Biochemist: What catches my eye at this site is a cysteine, the second of two in a row on a strand of the target. The protein is a MarR family transcriptional regulator from Coprobacillaceae, possibly just one domain of it.

The target reads: MRESEAVSYIKHINDCLKKRANNSLRKEGLTLMQSHVLLKLQDAPDQRMTFKEIEKDLHVAQSTTAGLLGRLQEKNLIDCCDDPKDKRIKIACLSQKGESHCAQVRHNIAQANRLMVSGLTQEEIDTLADLLSKVYSNLENE

The starting nanobody reads: DVQLVESGGGLVQPGGSLRLSCAASESKLYKYLVAWYRQGPGEQRELVAVIFSNGSTEYADSVKGRFTISRDNAKNMVYLLMSNLRPEDTAVYYCNRNNRDPWGQGTQVTVSS

This is the structural model for those sequences.
Amino acid sequence: MRESEAVSYIKHINDCLKKRANNSLRKEGLTLMQSHVLLKLQDAPDQRMTFKEIEKDLHVAQSTTAGLLGRLQEKNLIDCCDDPKDKRIKIACLSQKGESHCAQVRHNIAQANRLMVSGLTQEEIDTLADLLSKVYSNLENE
Amino acid sequence: DVQLVESGGGLVQPGGSLRLSCAASESKLYKYLVAWYRQGPGEQRELVAVIFSNGSTEYADSVKGRFTISRDNAKNMVYLLMSNLRPEDTAVYYCNRNNRDPWGQGTQVTVSS
Repeated sequence: MRESEAVSYIKHINDCLKKRANNSLRKEGLTLMQSHVLLKLQDAPDQRMTFKEIEKDLHVAQSTTAGLLGRLQEKNLIDCCDDPKDKRIKIACLSQKGESHCAQVRHNIAQANRLMVSGLTQEEIDTLADLLSKVYSNLENE
Repeated sequence: DVQLVESGGGLVQPGGSLRLSCAASESKLYKYLVAWYRQGPGEQRELVAVIFSNGSTEYADSVKGRFTISRDNAKNMVYLLMSNLRPEDTAVYYCNRNNRDPWGQGTQVTVSS
């Protein structure tokens, strides 16, 4: 059935994209989760988030979050400190080195996107995006 | 492992101003979070101001609006400009990277009439 083939391709494409991202990040000594945190910090106000905000975004235990942030701090990809207004609150802030890593990650994503659509015409790319948008809309509110 | 040296302390009247300096000999301070702490007699060291490596700043409520932390990348310096000083600001002031050993000698600020 053509429907089953379409679903299978979506799964396999996603698996390929994850594999490429992991391979690229491994060369830089980062995991997908670490990269996610850095990109989230880049988009946050003042490029800062509390540890609790990061914990909520990751949906993991507090000890896992602290360990991940500690490793990022060791690599100088983030700054961590107590909030001067409330020392019970800890803050993570994207560093300049962390900003450079985010730029490299976004570059790698753009490169993967160009590879994925290689050999397609612009009309085919537009059609693919429209069709995937319709598929996504069917699932979005479930 | 980064040695930071504080200077610029002194005796000042209430309402006066003073600028503290934080210097490093071998590390570029703009790559790191740098913070000012203070410790009064018999008190624990408290964080009063921070400048993050991205340049954003944050302050303790007790000093907000009166103190300004800043960075001069060309001179590799971090400053704490203290205005409208009060007797309760009397303390030894330290700058530190990431609240880690080693700590400097600090610089004494005394606010008295």

Numbering runs sequentially along each chain, with no antibody scheme. How do the two meet?

Structural biologist: Your cysteine is the target's C81, which lies against the binder's L33, V50 and F52. Nearby, binder S53 hydrogen bonds to target D79, and binder E58 forms salt bridges with target R48 and K85. Every structure here, and every rise, fall or tie in affinity, is computed rather than measured. Each step makes one swap in the parent sequence, meaning the best design so far.

Biochemist: Take L33E, in CDR1. What happens?

Structural biologist: Predicted affinity decreases sharply. The leucine rests against the target's D79 and C81, and with glutamate the binder cannot be placed reliably. Trading a greasy contact for a negative charge beside an aspartate is the likely problem.

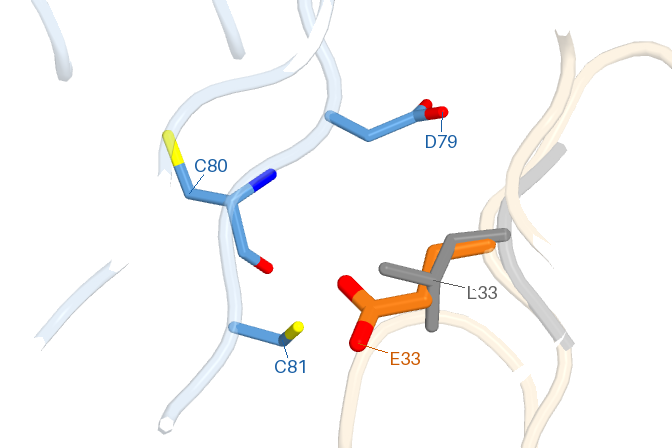
L33E overlaid on the parent's pose near target D79, C80 and C81, with the old side chain gray, the new one orange and target residues blue. Here and below, any dashes link polar atoms that lie close in one sampled model; the description keeps to bonds found in a majority of the models.

Biochemist: What about Y30R, in the same loop?

Structural biologist: That swap decreases predicted affinity. The tyrosine only grazes target Q96, yet the arginine variant has no dependable pose. So faint a contact doesn't explain the loss.

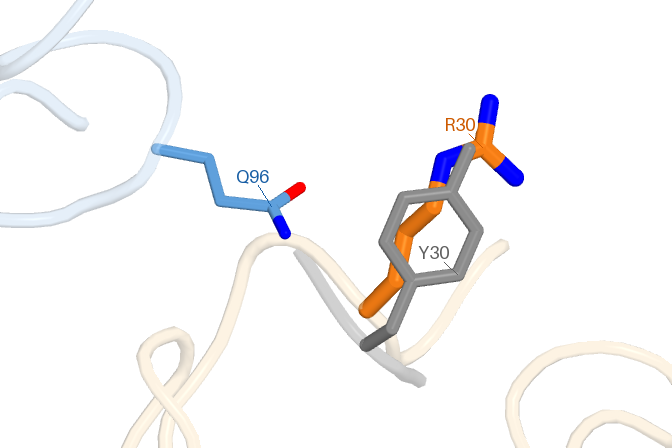
Y30R overlaid on the parent's pose beside target Q96.

Biochemist: And N54D, in CDR2?

Structural biologist: There is a large decrease in predicted affinity. The asparagine brushes target D46, Q47, C93 and L94, while aspartate leaves the docking uncertain. The shape hardly changes, so I suspect the new charge, which D46 would repel.

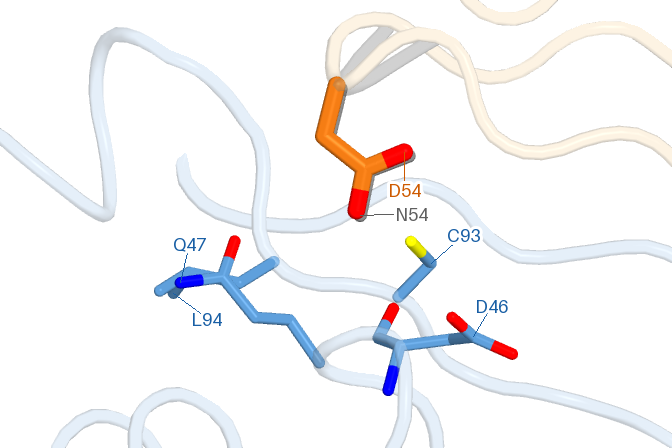
N54D overlaid on the parent's pose among target D46, Q47, C93 and L94.

Biochemist: How does L33D fare?

Structural biologist: Predicted affinity decreases steeply. No trustworthy pose replaces the one with leucine against target D79 and C81. Acids of both lengths cost heavily, which suggests that this spot prefers a nonpolar side chain.

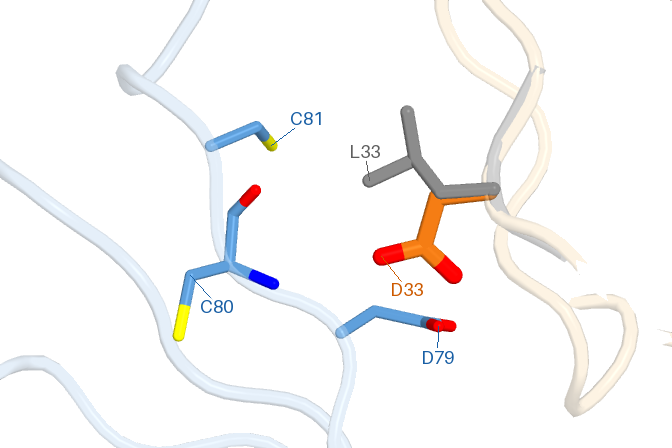
L33D overlaid on the parent's pose near target D79, C80 and C81.

Biochemist: What does Y30W do?

Structural biologist: It leaves predicted affinity about the same, so the parent sequence stays. Tryptophan skims target Q96 just as tyrosine does. The position seems to accept either aromatic ring more readily than arginine.

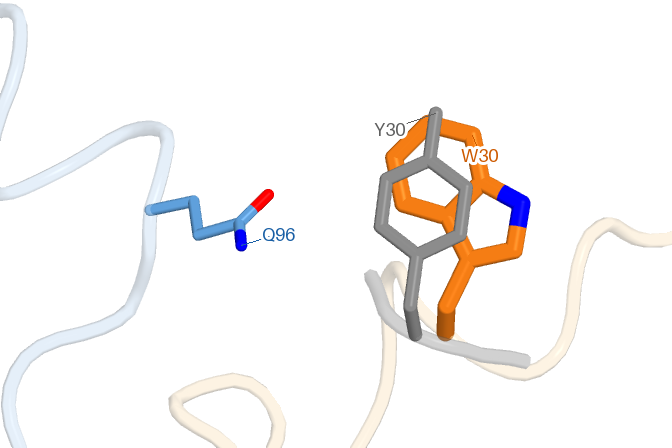
Y30W beside target Q96.

Biochemist: And Y32D, also in CDR1?

Structural biologist: Predicted affinity increases, and the swap enters the parent sequence. The tyrosine has only glancing contact with target N76 and D79, and the aspartate makes no consistent contact at all. The contacts don't account for the gain.

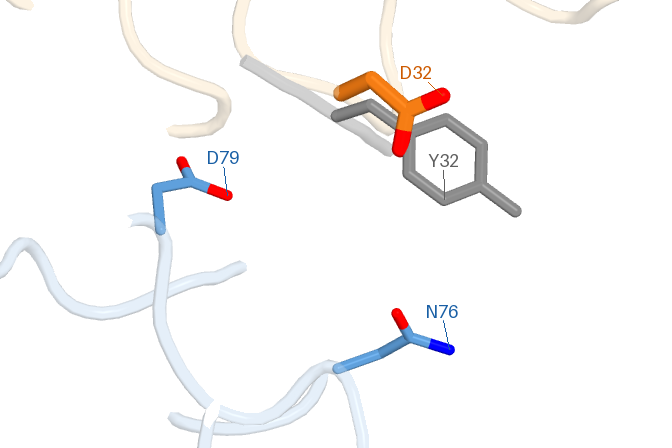
Y32D near target N76 and D79.

Biochemist: What comes of F52L, in CDR2?

Structural biologist: A large decrease in predicted affinity. The phenylalanine lies across target R48, C81, I91 and C93, and with leucine the pose becomes unreliable. Leucine is hydrophobic too, but it probably cannot cover that patch as a broad, flat ring does.

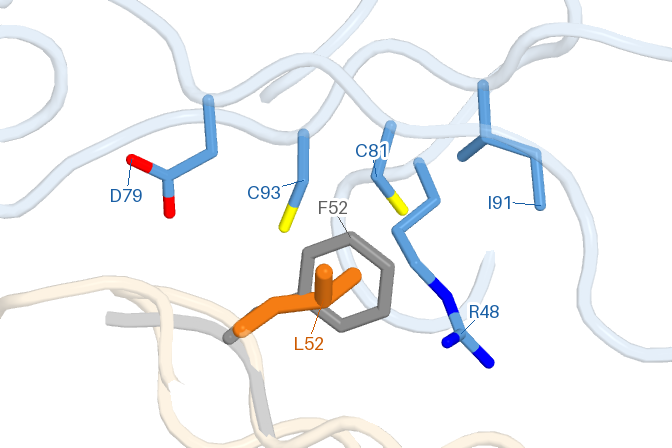
F52L overlaid on the parent's pose among target R48, D79, C81, I91 and C93.

Biochemist: How about N98Y, in CDR3?

Structural biologist: Here predicted affinity decreases sharply. The asparagine sits lightly against target Q73, C80 and C81, whereas the tyrosine variant finds no convincing placement. There may be too little room for a ring.

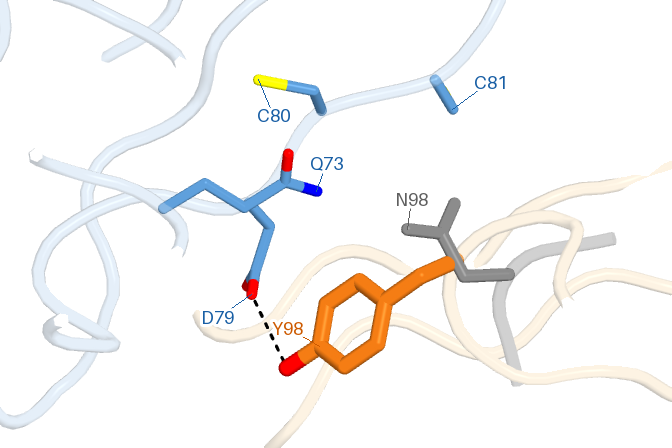
N98Y near target Q73, D79, C80 and C81.

Biochemist: And N98E?

Structural biologist: Predicted affinity decreases. Glutamate turns those light contacts into hydrogen bonds with target Q73 and the backbone of C80, but it also brings its charge close to D79. Repulsion, bulk or both may outweigh the new bonds.

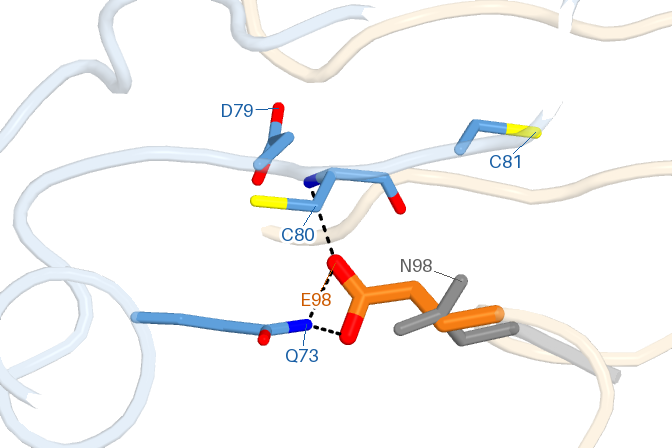
N98E near target Q73, D79, C80 and C81.

Biochemist: What does Y59L change, in CDR2?

Structural biologist: Predicted affinity holds roughly steady, and the tyrosine stays. Both side chains just brush target P84 and K85, so the ring appears to add little at this edge.

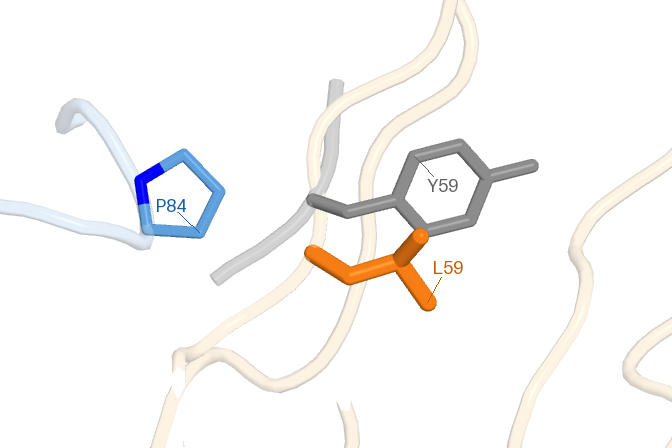
Y59L beside target P84.

Biochemist: What is the result for N98G?

Structural biologist: It increases predicted affinity and joins Y32D in the parent sequence. Glycine keeps faint contact with target Q73 and C80 but loses C81. Elsewhere, binder R100 settles against target Q73, and binder E58 no longer sits near the like charge of target D83. Removing the side chain may give the loop room or flexibility to fit better.

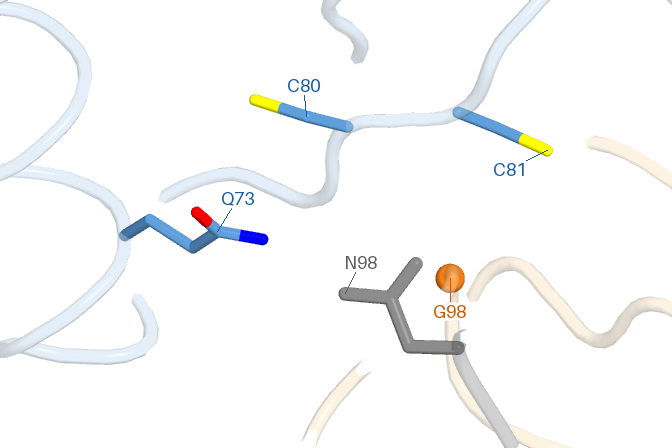
N98G near target Q73, C80 and C81.

Biochemist: And N54T?

Structural biologist: Predicted affinity increases, so this swap is carried forward too. In the current parent sequence, the asparagine leans on target D46 and hydrogen bonds to its backbone. Threonine bonds to the D46 side chain and touches Q47 as well. Binder S56 switches its hydrogen bond from target R48 to D46, while binder V50 loses contact with C81. Neutral hydroxyl donors plausibly suit this acidic spot, which also fits the result for N54D.

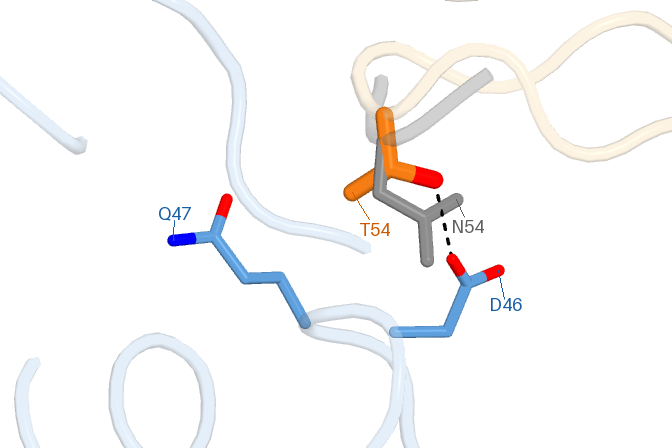
N54T beside target D46 and Q47.

Biochemist: What happens with R100M, in CDR3?

Structural biologist: The swap brings a steep decrease in predicted affinity. Arginine lies along target Q73, hydrogen bonds to its backbone and to N76, and forms a salt bridge with D79. Methionine keeps only the packing against Q73. Binder L33 gains a backbone hydrogen bond to D79, but binder D32 loses a contact it has by now made with target S95. A long side chain seems insufficient without arginine's polar tip.

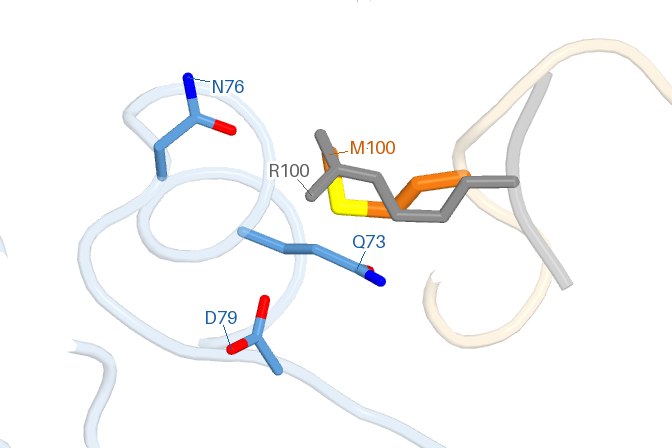
R100M near target Q73, N76 and D79.

Biochemist: And R100F?

Structural biologist: Predicted affinity decreases, and the binder shifts position. The ring gives up arginine's polar bonds and nestles against target F51, A66, L69, G70, Q73 and C80. Binder D32 and Y37 gain hydrogen bonds to target N76 and D82 respectively, while CDR1 loses contacts with S95 and Q96. The new hydrophobic contacts may repay part of the loss.

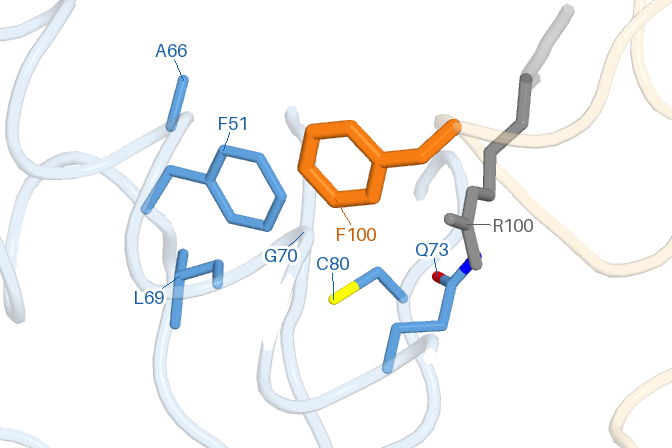
R100F among target F51, A66, L69, G70, Q73 and C80, with the old binder overlaid on the new pose.

Biochemist: How does G98S turn out?

Structural biologist: It decreases predicted affinity. Where glycine hardly meets the target, serine hydrogen bonds to Q73 and the C80 backbone and presses against D79 and C80. More contacts need not mean a better design, and perhaps even a small side chain constrains this loop.

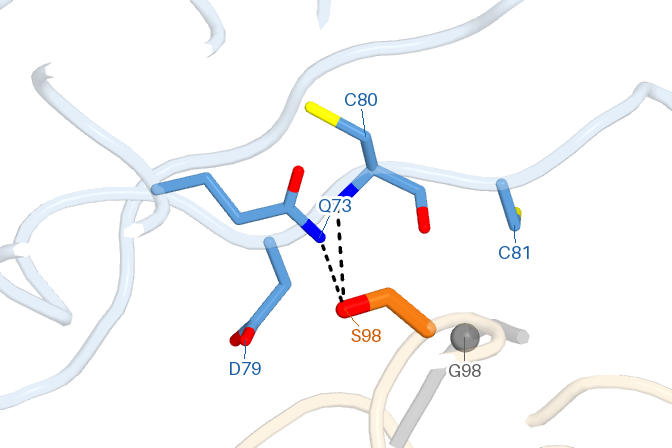
G98S near target Q73, D79, C80 and C81.

Biochemist: What about G98N, restoring the starting residue?

Structural biologist: Predicted affinity decreases. In place of glycine's light touch, asparagine hydrogen bonds to target D79 and the C80 backbone, and binder R100 loses its salt bridge with D79. Glycine comes out ahead of every side chain tried here, so space or backbone freedom is my best guess.

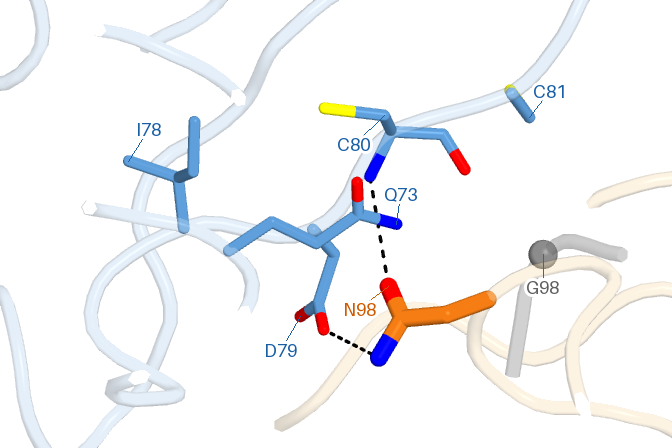
G98N near target Q73, I78, D79, C80 and C81.

Biochemist: And R100L?

Structural biologist: The decrease in predicted affinity is large. Leucine makes none of arginine's polar bonds and only grazes target Q73. The pose moves, binder D32 lets go of target S95 and Q96, and binder R97 loses its salt bridge with D79. Arginine at 100 probably helps hold the wider interface in place.

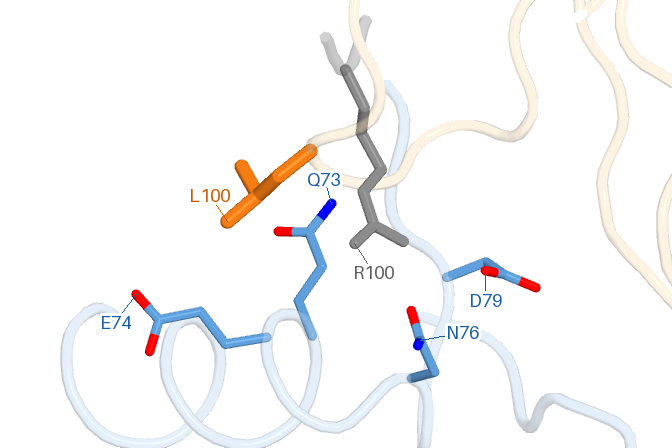
R100L near target Q73, E74, N76 and D79.

Biochemist: What does R97L do, in the same loop?

Structural biologist: Predicted affinity is essentially unchanged, and the parent sequence keeps its arginine. Leucine trades the salt bridge with target D79 for a faint contact with C80, and binder R100 loses its bridge to D79 too. That suggests R100's value lies in more than charge pairing, perhaps in its hydrogen bonds to Q73 and N76.

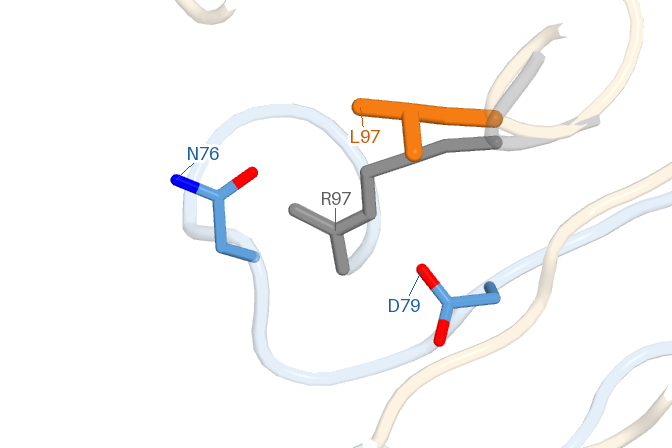
R97L near target N76 and D79.

Biochemist: Which design is best overall?

Structural biologist: The one carrying Y32D, N54T and N98G. Its predicted affinity shows a large increase over the start, though the modelled interface is only moderately confident and real binding is unknown.

Its sequence is: DVQLVESGGGLVQPGGSLRLSCAASESKLYKDLVAWYRQGPGEQRELVAVIFSTGSTEYADSVKGRFTISRDNAKNMVYLLMSNLRPEDTAVYYCNRGNRDPWGQGTQVTVSS

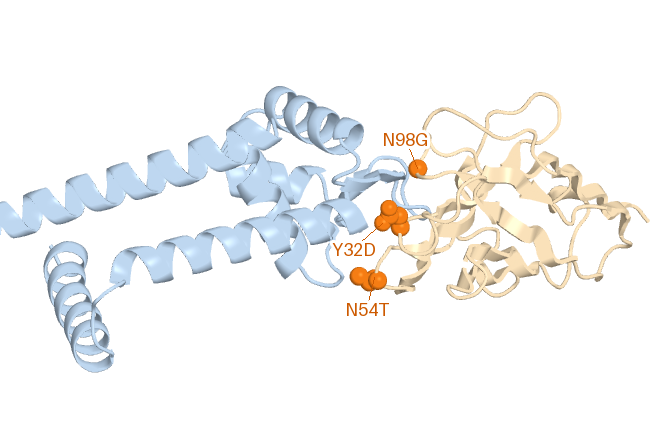
The whole final complex, with the target pale blue, the binder pale orange and side chains that differ from the start as orange spheres.

Biochemist: So what does this target want from a binder?

Structural biologist: The predictions favor a nonpolar center, with leucine at binder position 33 and an aromatic ring at 52 covering the target's strands around C81 and C93. Beside it, they favor arginine at 100 reaching target Q73, N76 and D79, glycine at 98, and threonine at 54 donating a hydrogen bond to target D46. Aspartate is preferred to tyrosine at 32, where it ends up against target S95 and Q96 despite lying near D79. Binder L47, V50 and E58 flank target P84, with E58 pairing with R48 and K85, though none of those binder positions is tested.

There is some latitude at binder positions 59 and 97, which accept leucine, and at 30, which accepts tryptophan. The predictions argue against acids at 33 or 54, arginine at 30, leucine at 52, hydrophobic replacements at 100, and adding a side chain at 98, even one that makes new hydrogen bonds.